How does a protein grip a surface that mixes acidic side chains, hydrophobic groups and an exposed stretch of strand backbone? Charged and polar groups need partners to make up for the water they lose, while greasy ones need cover. This is the problem that archaeal elongation factor 1-beta poses for a nanobody.

The target sequence: MGEFVALIDVVPEDIDVDFEDFVSKLKNVLPDNVVIEHYEIKPVAFGLKKARVRVRYPEEWGGTDRVEELLGQVEGIQGIEGIAFSKA

The starting nanobody: EVQLVESGGGLVQPGRSLTLSCAASGFTSGLPNMGWYRQAPGKQRELVAAIVLGEAIYADSVKGRFTISRDNAKNSIYLQMNSLRPEDTALYYCAKLRWRLSSGRIDFRVDYWGQGTQVTVSS

The two are predicted to dock like this:
Amino acid sequence: MGEFVALIDVVPEDIDVDFEDFVSKLKNVLPDNVVIEHYEIKPVAFGLKKARVRVRYPEEWGGTDRVEELLGQVEGIQGIEGIAFSKA
Amino acid sequence: EVQLVESGGGLVQPGRSLTLSCAASGFTSGLPNMGWYRQAPGKQRELVAAIVLGEAIYADSVKGRFTISRDNAKNSIYLQMNSLRPEDTALYYCAKLRWRLSSGRIDFRVDYWGQGTQVTVSS
């Protein structure tokens, strides 16, 4: 069973975000076969920060659209950007 | 309770101006991405203008005539509509947005809609 690994940026609405809690909420909307392996906090602008998450998911999903749709169910997200994906 | 309340619509002659206002209340977070949509009879709702991450974005049909602005202190956005045409006749909605960017293309999703304010441009 092949898997892809993607980098996805998830930008919260507010500037004072507990990213451990935020990423925990991201994990909670994902099915068992979609795993956030790692994340980094990156600056955006105007004091905003984002989580750059590395996500492993089934190769049959193709690009990052399905993963982005799931992540978007979390409240408090202003934007999502699929950066890249490749075979794991 | 979250609310987006539009005002400022009305009946105006072609070539005249209107200013629409949208006041937001009840939101627990900042509103960095807001916009105006419109729906003409028999058509789908379309984006008119948005402020996203501090940048104004306009539909081609309104560039140079409409200006979106924001007053963060009042938690409000405005749409200044100049040189109005009959084609601008529509129900105008305020919207709270989120964005998605993939492969250089931006897509908007609306989290909350206002009830709309009618703009009618007619002789």

Every structure and outcome here reflects a computed picture of the interface, with nothing measured at the bench. Residues are numbered sequentially along each chain, without an antibody numbering scheme. Each candidate mutates the current lead, the best nanobody so far.

## Positions 29 and 98

How do S to D at position 29 and R to N at position 98 change binding? They sharply erode predicted binding. In the current lead, S29 in CDR1 rests against target E13, while R98 in CDR3 lies against target Q78 and hydrogen-bonds to the backbone of target G72. The candidate has no reliable placement. Charge repulsion at 29 or lost reach at 98 could be responsible.

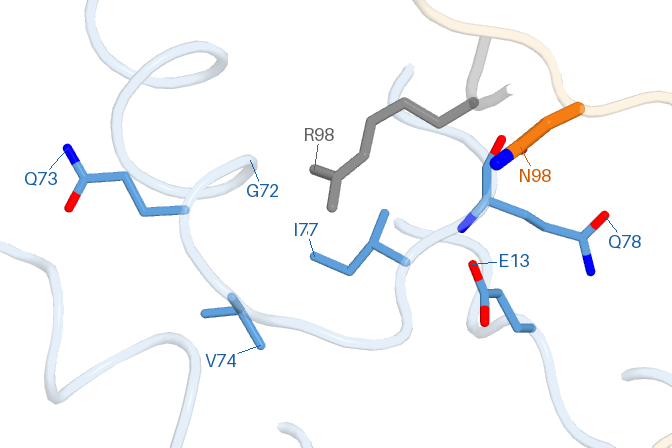
R to N at position 98 near target G72 and Q78, with the old side chain gray, the new one orange and target residues blue. Each close-up shows one of several predicted models, with close polar atoms joined by dashes; the text goes by what most predictions agree on, which may be fewer bonds.

## Positions 32 and 102

Is the binder improved by P to T at position 32 and S to T at position 102? It appears not; predicted binding worsens. Binder P32 only grazes target Q78, and binder S102 hydrogen-bonds to target E68. Threonine keeps a hydroxyl at 102, but with the new pose uncertain, the cause is unclear.

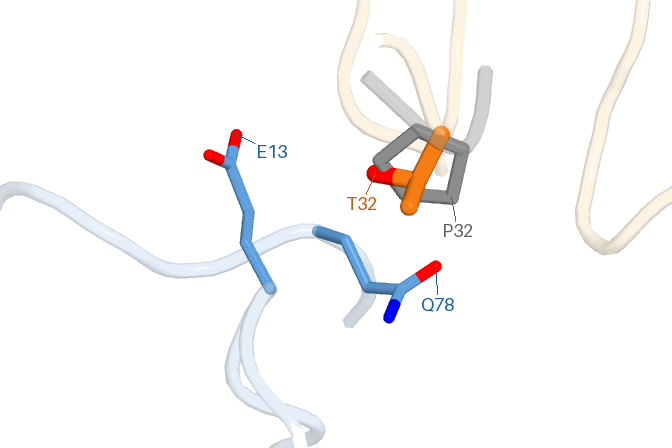
P to T at position 32, with target E13 and Q78.

## Positions 100 and 109

Are R to F at position 100 and R to T at position 109 likely to hurt the interaction? Yes, the predicted loss is large. Binder R100 forms a salt bridge with target E68, which phenylalanine cannot make. Binder R109 has no steady partner, so suspicion falls on position 100, though neither mutation is tested alone.

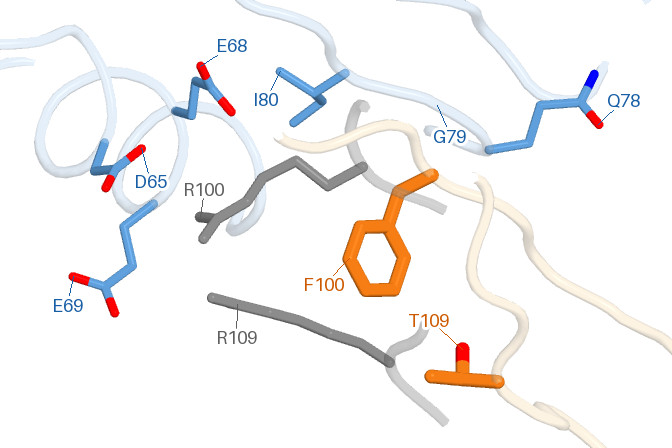
R to F at position 100 and R to T at position 109, with target D65, E68 and I80.

## Position 96

What does K to N at position 96 do to binding? It greatly weakens the modelled interaction. Binder K96 forms a salt bridge with target E13, which also lies near the binder's acidic D111. A short, neutral asparagine probably loses the attraction and leaves that repulsion unbalanced.

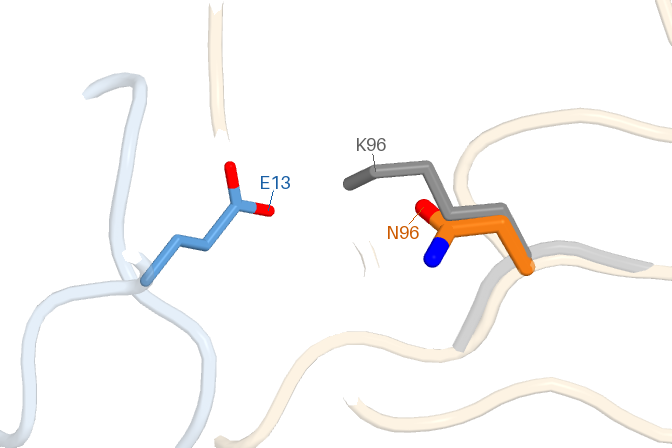
K to N at position 96, overlaid on the earlier pose beside target E13.

## Positions 30, 53 and 98

Does the binder benefit from G to Y at position 30, L to N at position 53 and R to S at position 98? Apparently not; predicted binding falls steeply. Binder G30 brushes target E13, and L53 in CDR2 skims target F46, L48 and Q78. Losing the firmer contacts of binder R98 may matter most, but the effects cannot be separated.

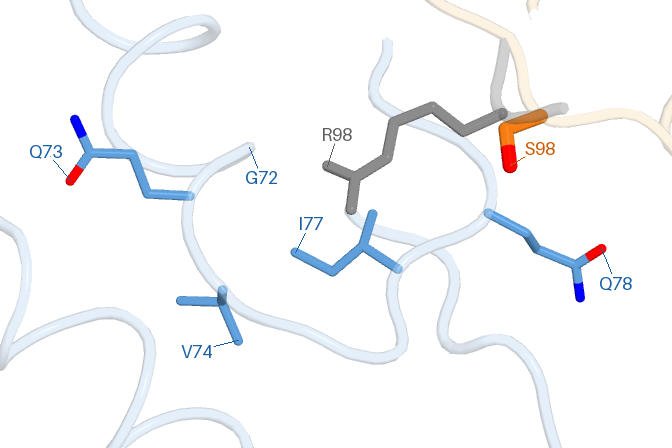
R to S at position 98, with target G72 and Q78.

## Positions 32 and 99

Would P to Y at position 32 and W to Q at position 99 harm the interaction? Yes, severe harm is predicted. While binder P32 makes little contact, W99 nestles against target V11, Q78, G79 and I80. Glutamine would offer much less packing surface there, though this pair cannot assign blame.

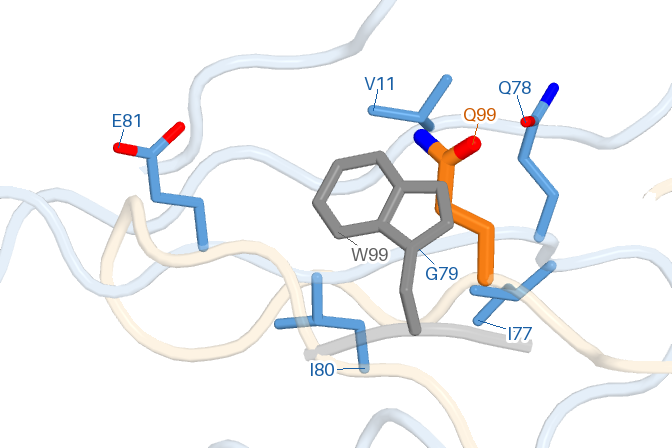
W to Q at position 99, overlaid on the earlier pose near target V11 and Q78 to I80.

## Positions 101 and 102

How does binding respond to L to V at position 101 and S to G at position 102? It is predicted to drop sharply. Binder L101 lies against target E81 and forms backbone hydrogen bonds with target I80 and G82. Valine shortens that side chain, while glycine removes the hydroxyl that meets target E68 and may loosen the loop. Either could contribute.

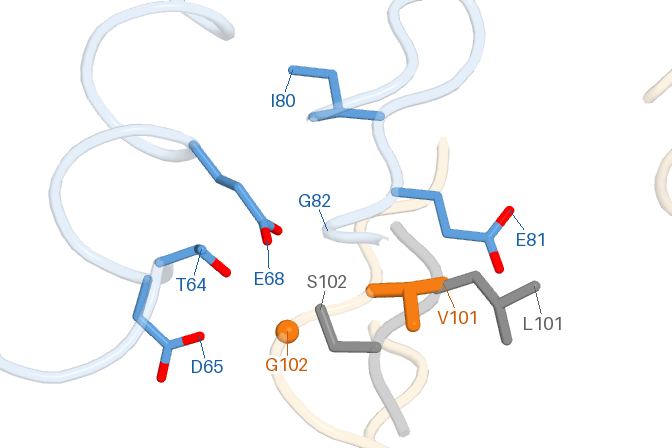
L to V at position 101 and S to G at position 102, with target E68 and I80 to G82.

## Positions 96 and 102

Do K to N at position 96 and S to K at position 102 make a better binder? It seems not; computed binding is far worse. Both the salt bridge to target E13 and the serine bond to target E68 are given up. A new lysine near the target's acidic helix apparently cannot compensate.

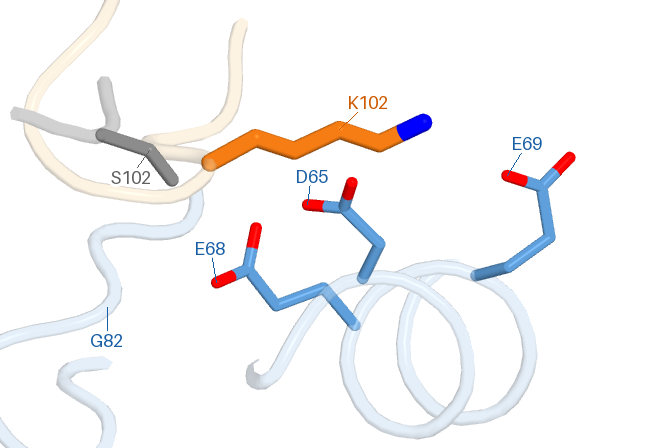
S to K at position 102, overlaid on the earlier pose near target D65, E68 and E69.

## Position 99

Is W to Y at position 99 likely to hurt? Yes, binding is expected to weaken, and the pose becomes uncertain. Tyrosine is still aromatic, but its single ring probably covers target V11 and Q78 to I80 less fully than tryptophan does. The starting nanobody remains the current lead.

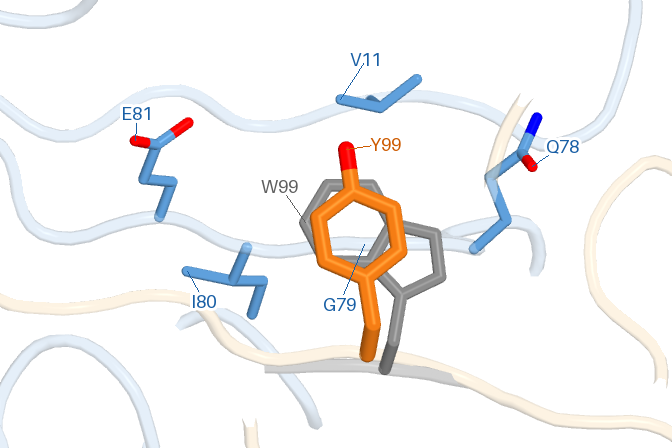
W to Y at position 99, with target V11, Q78, G79 and I80.

## Positions 32, 100 and 101

What is the effect of P to Y at position 32, R to T at position 100 and L to I at position 101? They greatly boost predicted binding, and this candidate becomes the current lead.

Binder Y32 now settles against target F46 and L48, hydrophobic partners well suited to an aromatic ring. Binder I101 keeps leucine's contacts, while T100 loses the salt bridge and only grazes target E68 and I80. The new packing plausibly outweighs that loss, although the gain belongs to the three mutations together.

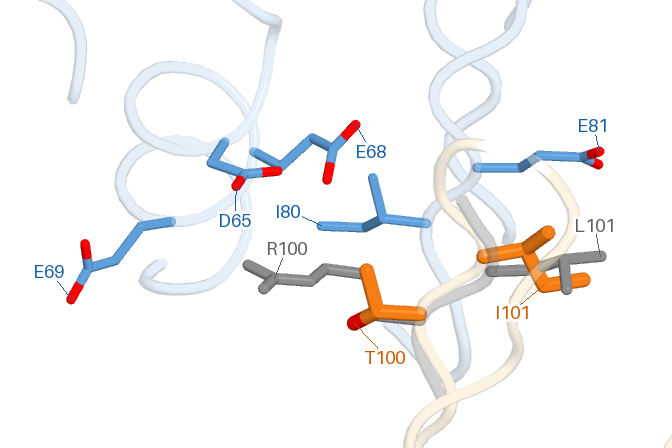
L to I at position 101 and R to T at position 100, with target E68, I80 and E81.

## Lysine at position 32

Is the new lead improved by Y to K at position 32? It appears not; predicted binding is much weaker, with no dependable pose. A flexible, charged lysine is probably a poor substitute for a flat ring against target F46 and L48.

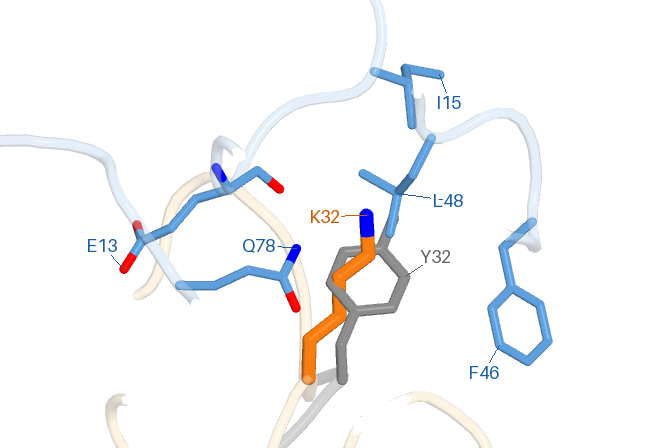
Y to K at position 32, overlaid on the earlier pose near target F46 and L48.

## Positions 28 and 29

Should we expect T to Y at position 28 and S to R at position 29 to hurt? Yes, the modelled interaction suffers badly. Binder T28 lightly touches target D14, and binder S29 sits against target E13. Arginine might seem suited to these acids, but the two larger side chains may crowd this part of CDR1.

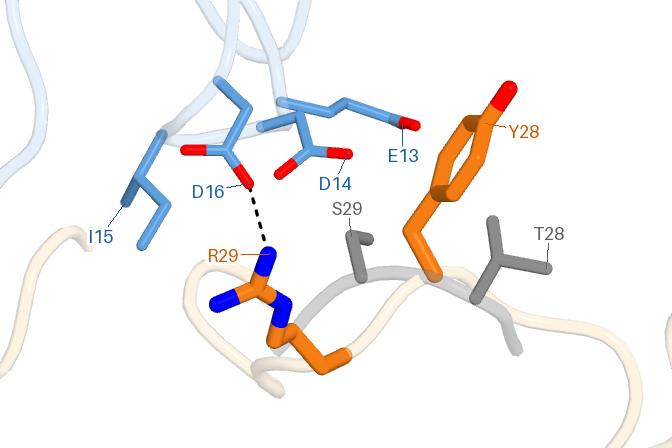
T to Y at position 28 and S to R at position 29, with target E13 to D16.

## Threonine at position 32

How does Y to T at position 32 alter binding? It cuts predicted binding sharply. Threonine is probably too short to cover target F46 and L48. Since it is neutral, this suggests that losing the ring is costly even when no charge is introduced.

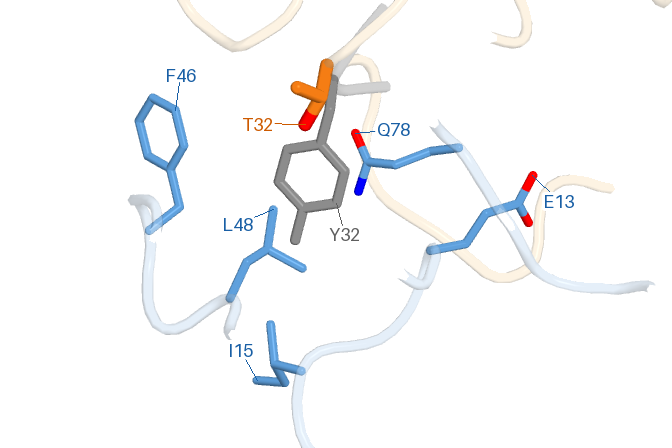
Y to T at position 32, overlaid on the earlier pose near target F46 and L48.

## Threonine at position 99

Does W to T at position 99 improve the binder? Apparently not; computed binding is far weaker. Binder W99 combines side-chain packing with backbone hydrogen bonds to target Q78 and I80. Threonine could in principle keep those bonds, so the missing ring system is the likelier cause.

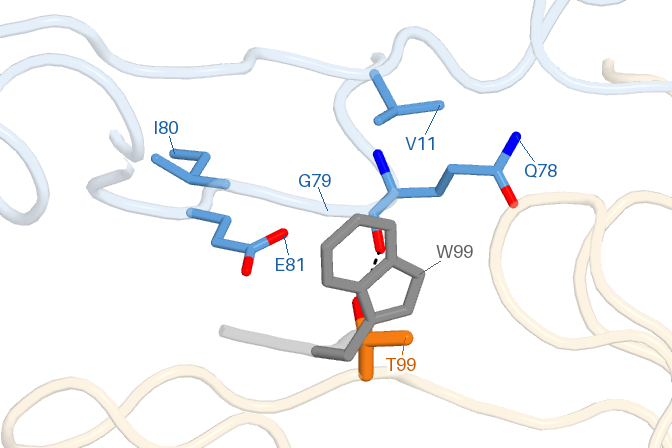
W to T at position 99, with target V11, Q78, G79 and I80.

## Positions 57 and 107

Are I to Y at position 57 and D to S at position 107 likely to damage the interaction? No, they are predicted to help, and both pass into the current lead. Neither 57 in CDR2 nor 107 in CDR3 steadily touches the target before or after, so contacts do not explain the gain. Shedding a negative charge might help against an acidic site.

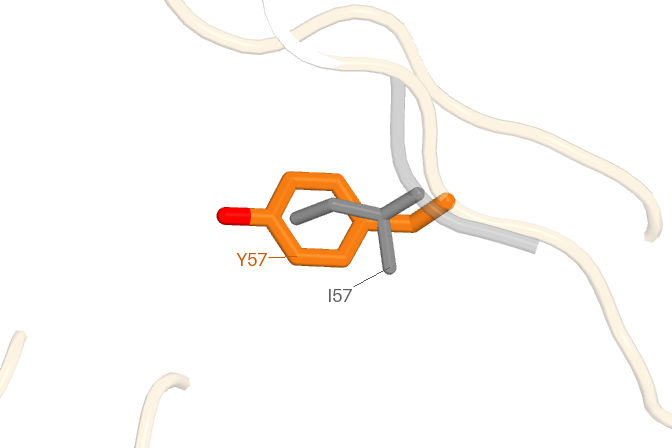
I to Y at position 57, with no target residue close enough to draw.

## Position 100

What does T to R at position 100 do to binding? It strengthens predicted binding and is kept. Where threonine made only glancing contact, the restored arginine forms salt bridges with target D65 and E68 and hydrogen-bonds to the backbone of that same D65. Its length and positive charge appear well matched to this helix.

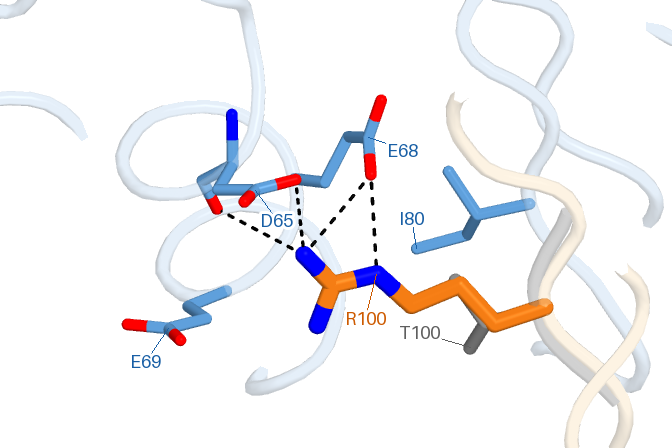
T to R at position 100, with target D65, E68, E69 and I80.

## What this target wants

That last candidate is the best overall, with a confident modelled interface and far better predicted binding than the start. It carries P to Y at position 32, I to Y at position 57, L to I at position 101 and D to S at position 107.

Its sequence: EVQLVESGGGLVQPGRSLTLSCAASGFTSGLYNMGWYRQAPGKQRELVAAIVLGEAYYADSVKGRFTISRDNAKNSIYLQMNSLRPEDTALYYCAKLRWRISSGRISFRVDYWGQGTQVTVSS

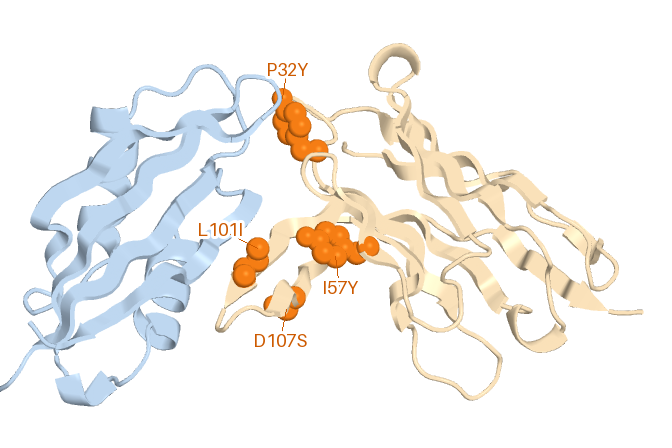
The final complex, with the target pale blue, the binder pale orange and side chains that differ from the start as orange spheres.

The predictions favor a CDR3 whose backbone, at positions 99 and 101, pairs with target Q78, I80 and G82. Tryptophan is preferred at 99, and isoleucine or leucine at 101 can rest against target E81. In CDR1, they favor tyrosine at 32 to cover target F46 and L48.

Around that core, they favor well-placed positive charges: binder K96 for target E13, and binder R100 for target D65 and E68. Binder N33 and R98 meet target Q78, and binder S102 now hydrogen-bonds to target D65, though none of these three is tested alone. Binder Y57 and S107 are favored as a pair, for uncertain reasons.

The predictions argue against shrinking the side chain at 99, removing the ring at 32, or neutralizing 96 or 100. More tentatively, they discourage bulk or charge around 28 and 29: even on an acidic surface, a positive side chain seems to help only where it fits.